# A nanobody on the strands of a Dysgonomonas lipocalin

The target is a lipocalin family protein from Dysgonomonas, possibly just one domain of it, and the binder is a 122-residue nanobody. Every structure and outcome here is computed, and none comes from a binding measurement.

Target sequence: MSIIVFTACDEGVDEMDNPNPVLGVWNSYHQDTDSLVMTRVFTVDFYSYFMFAEGKVQNEMNKQHYYINKTQIILDQYTQDYVIDGDTLWITNSKGDQVTKYLKADK

Starting nanobody: EVQLQASGGGLVQAGGSLRLSCAASGSISSPIIWAWYRQSPGKERELVAKSFVKRITYADSVKGRFTISNDAAKNTVDLQMNSLKPEDTAVYYCNAVWFINGAPAGESISVWGQGTQVTVSS

Here is the predicted structure of the unmutated complex.
């Protein structure tokens, strides 16, 4: 049984322990005004987003299928790298030259 | 204006070690991403090591030999390079990315340091 102990555990530990760590609702805010800028919603099967300006939804995408692995959120046209640190979700593009902060919503 | 200053390059024999350091000035916050890249003549710049919050990534060619680390108090990132090979000869560049604002356009700042030459002789 020693064969299964290291290859499976090393490769899948984070995925097995929390295979979808982005589940829930995440909000990004304008830092100076605390105004809501964007909400991302992850259910088991679907991703939605809502972009805000002046308190109103300006753009949205509803119920798009998505895939996730340990490091990336995979969408139809692109992928985004992510890291979760407590209640903070950091998302960056693949070039690594842009980063966005989201806070987990209570509820 | 944010600036990055890289240092620690030089000439070293194969099998030796060097420690590169990169310091950020003009910013009161720590970057969300620190990275080291390198470029040899005639080749594209390649990622060597990256720190994205808690996640550290290395190029396959340097795993086990190089270690990235940062010091938030000094606003610096280091690259400890051990067991150096002639193939590691390159200009090394540091890069840092800050989160600035979550406005509708999204705002980040990505800054590059001047390169520092590393030369590994046999």
């Amino acid at each position: 049984m020693s064969i299964i102990v290291f290859t499976a555990c090393d490769e899948g530990v984070d995925e097995m322990d929390n295979p979808n760590p982005v589940l829930g609702v995440w909000n990004s805010y304008h830092q100076d005004t605390d105004s809501l800028v964007m909400t991302r919603v992850f259910t088991v099967d679907f991703y939605s987003y809502f972009m805000f300006a002046e308190g109103k939804v300006q753009n949205e995408m509803n119920k798009q299928h998505y895939y996730i692995n340990k490091t990336q959120i995979i969408l139809d046209q692109y992928t985004q790298d992510y890291v979760i640190d407590g209640d903070t979700l950091w998302i960056t593009n693949s070039k690594g030259d842009q980063v966005t902060k989201y806070l987990k919503a209570d509820k | 204006e944010v600036q990055l200053q890289a240092s620690g390059g030089g000439l070293v024999q194969a099998g030796g070690s060097l420690r590169l350091s990169c310091a950020a000035s003009g910013s009161i916050s720590s970057p969300i991403i620190w990275a080291w890249y390198r470029q040899s003549p005639g080749k594209e710049r390649e990622l060597v090591a990256k720190s994205f919050v808690k996640r550290i990534t290395y190029a396959d060619s340097v795993k086990g030999r190089f270690t990235i680390s940062n010091d938030a108090a000094k606003n610096t990132v280091d690259l400890q390079m051990n067991s150096l090979k002639p193939e590691d000869t390159a200009v090394y560049y540091c890069n840092a990315v800050w989160f600035i604002n979550g406005a509708p356009a999204g705002e980040s700042i990505s800054v590059w340091g001047q390169g520092t030459q590393v030369t590994v002789s046999s």

Numbering runs sequentially along each chain and follows no antibody scheme.

The starting design rests its three binding loops mostly on the target's strands. In CDR1, Ile32 lies against target Trp90 and Val99. In CDR2, Phe52 and Val53 cover the patch around target Val83 and Trp90, while Arg55 hydrogen-bonds to the backbone of target Thr71 and Tyr82. In CDR3, Val97, Phe99, Ser108 and Ser110 meet the target around its Asp97 and Val99.

Each trial mutates the current lead, the best design so far, and is compared with it.

## Where CDR1 and CDR2 meet the strands

Trial 1. What does Ile32→Trp do in CDR1?

Prediction: The variant ranks far lower. Isoleucine sits against target Trp90 and Val99, but with tryptophan no reliable complex emerges. The rigid double ring may be too bulky for this spot.

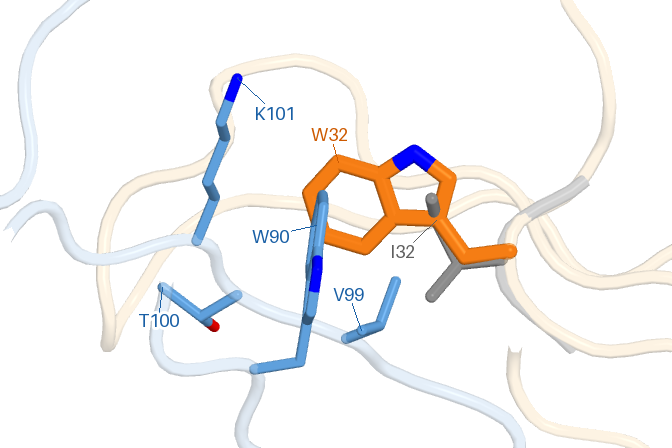
Ile32→Trp, designs superimposed, near target Trp90 and Val99, with the old side chain gray, the new one orange and target residues blue. These views use one predicted model apiece and draw its polar contacts as dashes; the text goes by what most predictions agree on, which may be fewer bonds.

Trial 2. How do Phe52→Asp in CDR2 and Gly102→Arg and Pro104→Thr in CDR3 fare?

Prediction: They underperform badly in silico, and the pose becomes uncertain. Phe52 spans target Asp81, Tyr82, Val83, Trp90, Ile91 and Thr92, whereas Gly102 only grazes target Gln31 and Pro104 has no regular partner. Putting a negative charge on that largely nonpolar patch is the likeliest cause, though it is not tested alone.

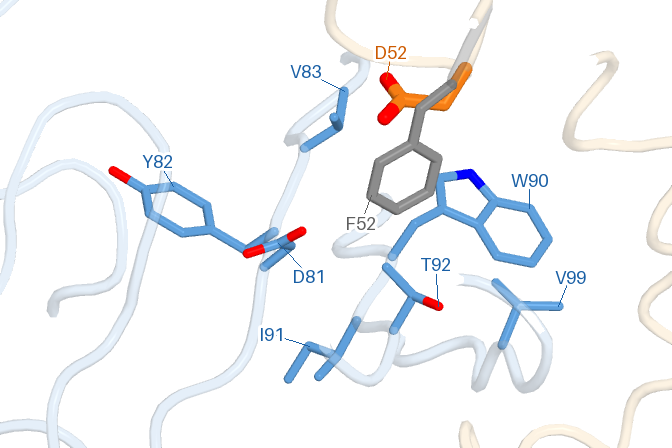
Phe52→Asp, designs superimposed, with target Asp81, Val83 and Trp90.

Trial 3. What about Lys50→Glu in CDR2?

Prediction: This ranks much worse, with no dependable pose. Lys50 only brushes target Asp81, but charges act at a distance, so the reversal plausibly turns attraction into repulsion.

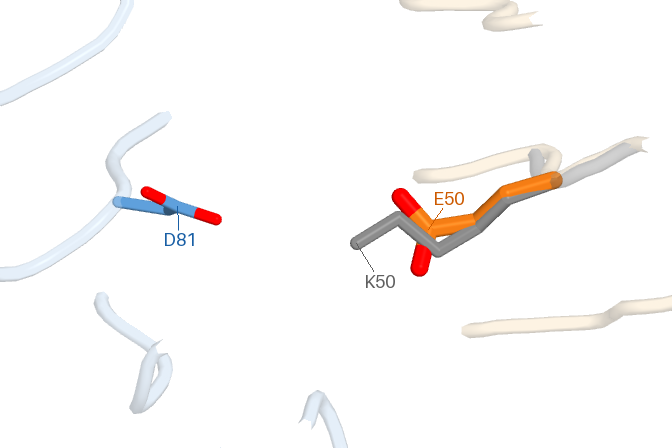
Lys50→Glu, designs superimposed, beside target Asp81.

## CDR3 and its neighboring loops

Trial 4. What happens with Val53→Phe, Phe99→Glu and Gly102→Tyr?

Prediction: The set is predicted to destabilize the complex greatly. Phe99 touches target Gln31, Trp90, Val99 and Lys101, and glutamate keeps only Trp90. Position 53 trades target Trp90 for Asp85, and Tyr102 settles against target Gln31. The binder's Ile100 and Asn101 gain hydrogen bonds to the target backbone, but these may not make up for the thinner nonpolar cover.

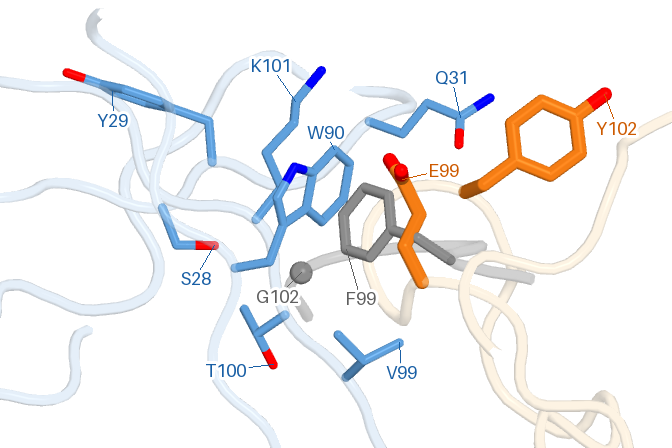
Phe99→Glu and Gly102→Tyr near target Gln31, Trp90, Val99 and Lys101.

Trial 5. Where do Phe99→Ser, Asn101→Asp and Ala103→Met leave the design?

Prediction: It ranks about the same, so the current lead stays. Ser99 barely reaches the surface the ring covered, the binder's Val97 loses target Val99, and Met103 gives up alanine's faint touch on target His30. Asp101 moves from grazing target Gln31 to lying against target Lys101, where opposite charges might offset those losses.

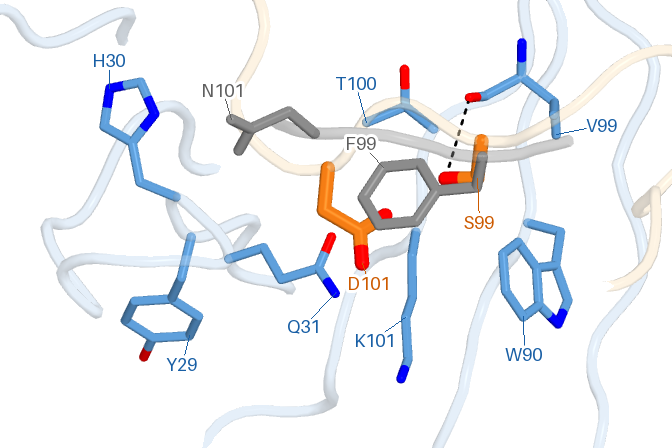
Phe99→Ser and Asn101→Asp with target Gln31, Trp90, Val99 and Lys101.

Trial 6. How does Ile33→Met play out in CDR1?

Prediction: It ranks far lower. Isoleucine skims target Thr92 and Gly96, and methionine rests more fully on Thr92. The binder's Gly102 gains a hydrogen bond to target His30, while its Val97 loses target Val99. These shifts do not explain so large a drop.

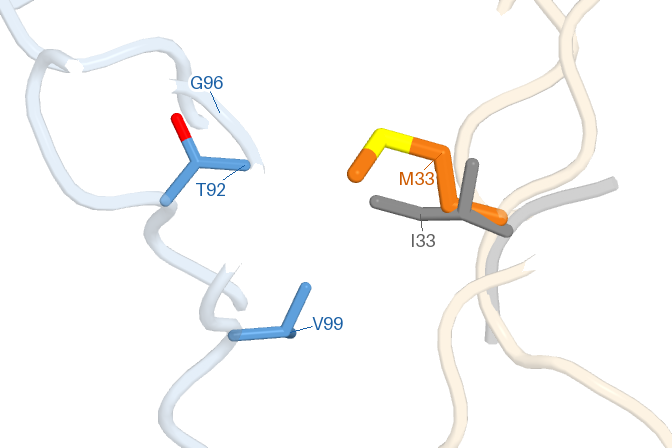
Ile33→Met beside target Thr92, Gly96 and Val99.

Trial 7. What comes of Phe52→Tyr, Arg55→Lys and Phe99→Tyr?

Prediction: The variant underperforms by a wide margin in silico, and its placement is unreliable. Both phenylalanines lie on target Trp90, where an added hydroxyl could end up buried without a partner. Lysine keeps Arg55's charge but lacks the forked tip suited to bonding with the backbone of both target Thr71 and Tyr82. Any of the three could be responsible.

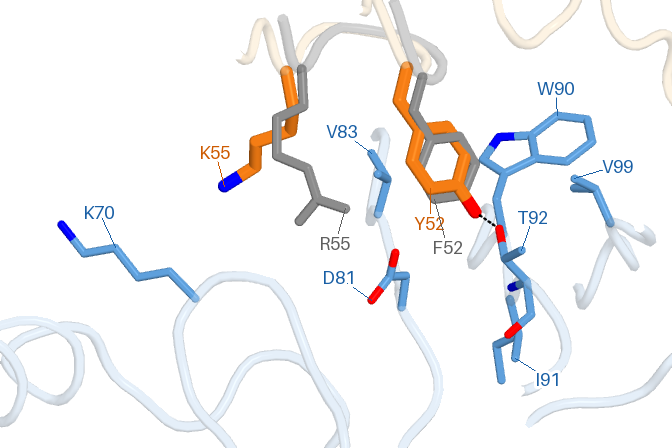
Phe52→Tyr and Arg55→Lys near target Lys70, Asp81, Val83 and Trp90.

## CDR3 and the surface around the target's Val99

Trial 8. How do Ala105→Arg, Glu107→Gly and Ile109→Ser fare in CDR3?

Prediction: They rank higher, and all three join the current lead. None of the old residues has a steady target contact, nor does Arg105 or Gly107. Ser109, however, hydrogen-bonds to the backbone of target Asp97. The binder's Ile100 now pairs backbone to backbone with target Val99, and its Asn101 bonds to target Tyr29 and Gln31. The loop seems to seat better, though no single mutation can claim the credit.

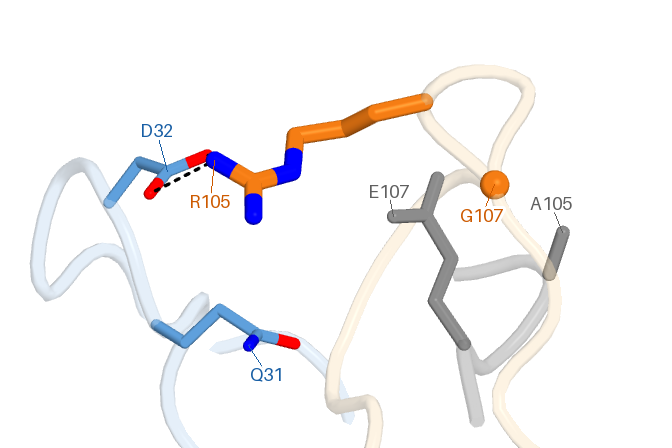
Ala105→Arg and Glu107→Gly, designs superimposed, with target Gln31 and Asp32.

Trial 9. What does Ile32→Lys do in CDR1?

Prediction: The ranking hardly moves, and isoleucine stays. Lysine loses target Val99 but still leans on Trp90. Its flexible chain can probably adapt in a way that tryptophan's ring cannot.

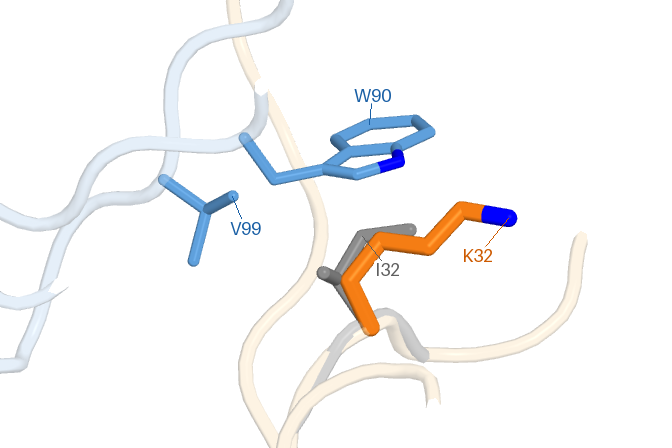
Ile32→Lys, designs superimposed, beside target Trp90 and Val99.

Trial 10. What about Ile100→Ser?

Prediction: It performs on a par with the current lead in silico and is not kept. Both residues hydrogen-bond to target Val99 through their backbones, which likely makes the side chain secondary.

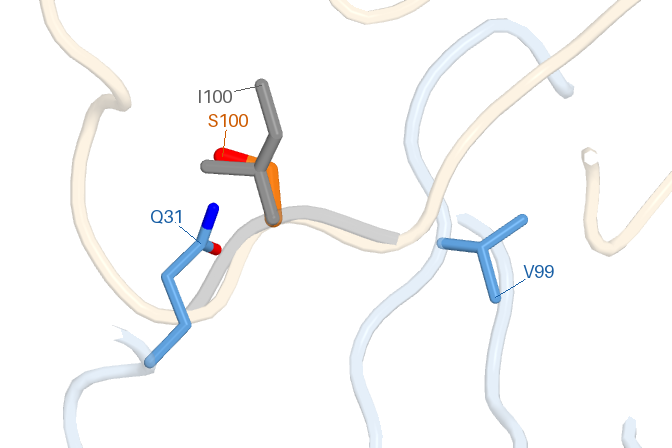
Ile100→Ser with target Gln31 and Val99.

Trial 11. What follows from Phe99→Trp?

Prediction: This mutation is predicted to stabilize the complex and is carried forward. Tryptophan meets the same target residues as phenylalanine: Gln31, Trp90, Val99 and Lys101. Its broader ring probably covers them more fully, enough to outweigh a lost backbone-to-backbone bond between the binder's Asn101 and target Gln31.

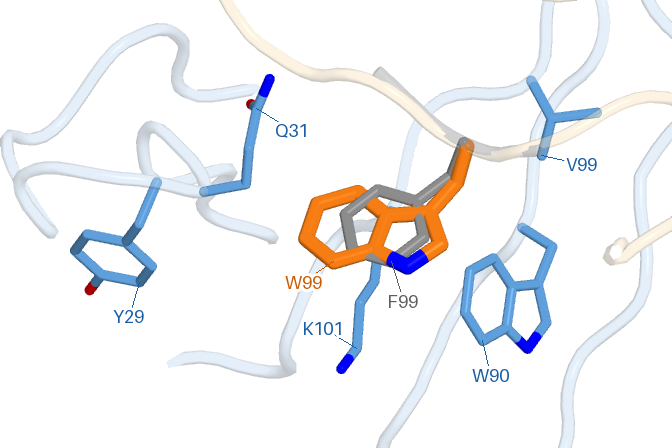
Phe99→Trp among target Gln31, Trp90, Val99 and Lys101.

Trial 12. How does Val97→Ile compare?

Prediction: The two rank about equally, so valine remains. Each sits against target Asp97, Gln98 and Val99, and the extra carbon finds no new partner.

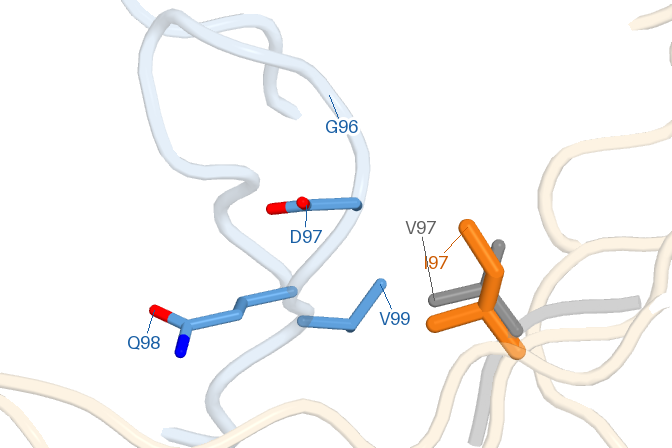
Val97→Ile beside target Asp97, Gln98 and Val99.

## Across the face from Val83 to Lys101 of the target

Trial 13. What do Val53→Met, Trp99→Glu and Ser109→Asn do together?

Prediction: They rank worse. Met53 keeps target Trp90 but loses Val83 and Asp85. Glu99 keeps target Trp90 and Lys101 and adds Thr100, but gives up Gln31 and Val99. Asn109 lacks serine's bond to target Asp97, and the binder's Asn101 also sheds hydrogen bonds. The losses plausibly add up, despite some new packing by its Phe52 and Ile100.

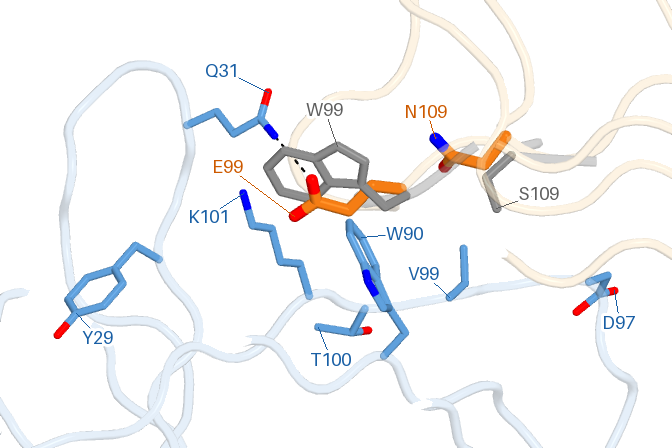
Trp99→Glu and Ser109→Asn with target Gln31, Trp90, Asp97, Val99 and Lys101.

Trial 14. What is the effect of Trp98→Phe?

Prediction: The ranking is essentially unchanged, and tryptophan stays. Either ring only grazes target Val99, so its size seems to matter little to the interface.

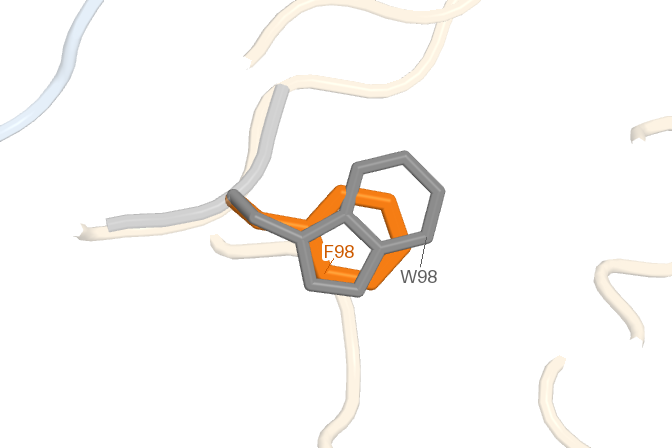
Trp98→Phe, with no target residue close enough to be drawn.

Trial 15. How about Ile32→Val, Ile100→Val and Gly106→Ala?

Prediction: The variant ranks level with the current lead, which stands. Val32 still reaches target Trp90 and Val99. Val100 loses the touch that Ile100 now makes on target Gln31 but keeps the backbone bond to Val99. Position 106 has no lasting contact either way.

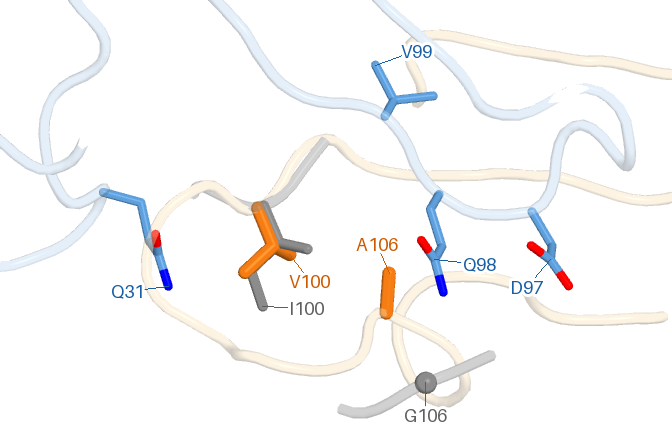
Ile100→Val and Gly106→Ala near target Gln31, Asp97 and Val99.

Trial 16. What happens with Ile32→Glu?

Prediction: It neither outperforms nor underperforms appreciably in silico, and is set aside. Glutamate lies on target Trp90 and Val99, as isoleucine does. With both charges tolerated, this position is probably partly open to water.

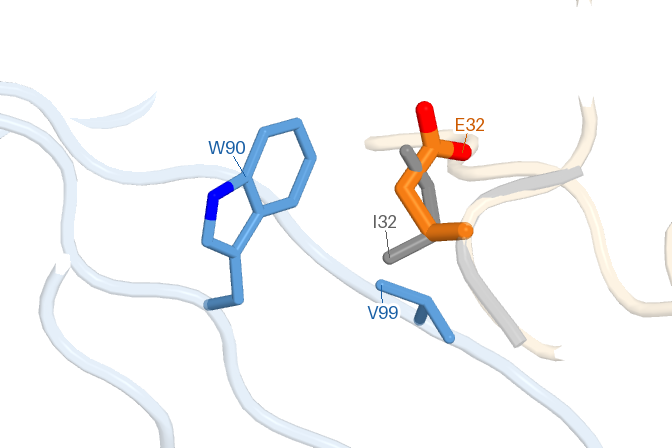
Ile32→Glu beside target Trp90 and Val99.

Trial 17. Where do Ile33→Phe, Lys54→Thr and Ser110→Asn land?

Prediction: They rank lower. Ile33 now rests on target Val99, but phenylalanine only skims it and Gly96, while the binder's Phe52 picks up Val99. Thr54 lightly touches target Val83 and Asp85, without the positive charge lysine offered Asp85. Asn110 keeps serine's contact with target Asp97. Poorer fit at 33 or the lost charge could explain the decline.

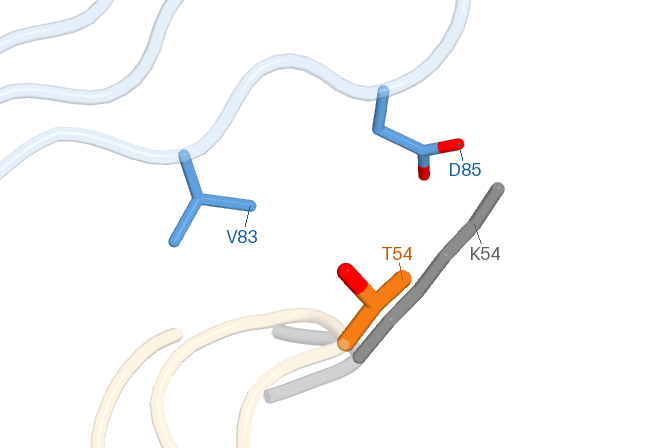
Lys54→Thr beside target Val83 and Asp85.

Trial 18. What does Ile100→Val do alone?

Prediction: It ranks much like the current lead and is not adopted. The contact with target Gln31 goes and the backbone bond to Val99 stays, again suggesting that the main chain does the work.

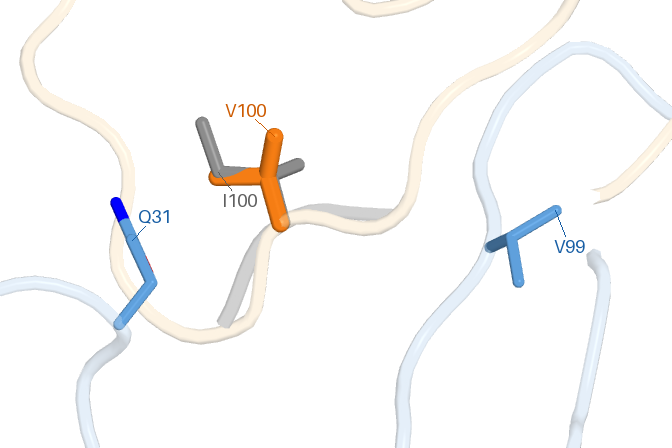
Ile100→Val with target Gln31 and Val99.

Trial 19. What results from Phe52→Asn, Arg55→Lys and Arg105→Leu?

Prediction: The design ranks far worse, and no trustworthy pose is found. Arg105 has no steady target partner, so suspicion falls on CDR2. Asparagine is small and polar for the patch around target Val83 and Trp90, and lysine may not reproduce arginine's bond to the backbone of target Tyr82.

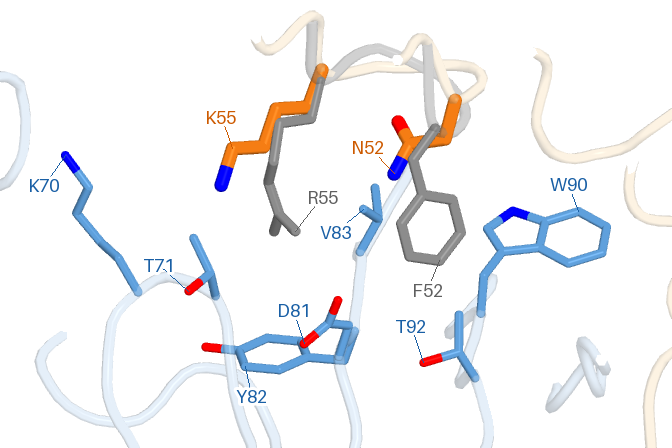
Phe52→Asn and Arg55→Lys, designs superimposed, with target Thr71, Tyr82, Val83 and Trp90.

## What this target wants from a binder

The best design carries Phe99→Trp, Ala105→Arg, Glu107→Gly and Ile109→Ser. It ranks far higher than the start, with a confidently predicted interface.

Final nanobody: EVQLQASGGGLVQAGGSLRLSCAASGSISSPIIWAWYRQSPGKERELVAKSFVKRITYADSVKGRFTISNDAAKNTVDLQMNSLKPEDTAVYYCNAVWWINGAPRGGSSSVWGQGTQVTVSS

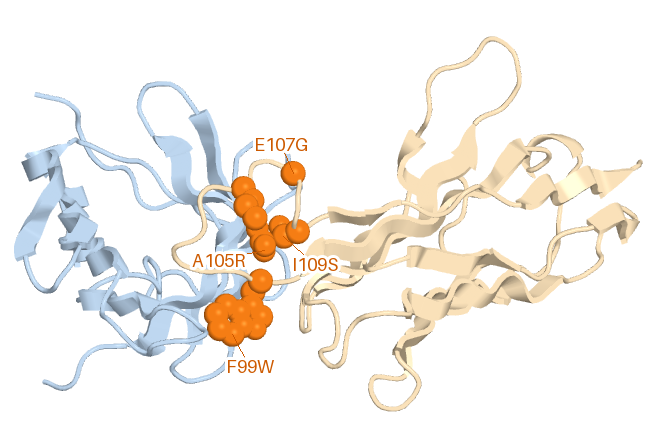
The final complex, with the target pale blue, the binder pale orange and side chains that differ from the start as orange spheres.

The predictions favor nonpolar cover for the target's Val83, Trp90 and Val99. The binder supplies it with aromatic rings at 52 and 99, where tryptophan beats phenylalanine, and with branched side chains at 33, 53 and 97. Around that patch, they favor the binder's Lys50, which forms a salt bridge with target Asp81 in the final model, and its Arg55, bonded to the backbone of target Tyr82.

In CDR3, the favored arrangement has hydrogen bonds from Ile100, Asn101 and Ser109 to the target backbone at Val99, Tyr29 and Asp97, respectively. The binder's position 100 accepts smaller side chains, and its position 32 accepts valine or either charge.

The predictions argue most directly against tryptophan at binder position 32, methionine at 33 and glutamate at 50. Variants that replace Phe52, Val53 or Arg55, or put glutamate at 99, also rank lower, but those mutations always come with others, so their individual costs remain uncertain.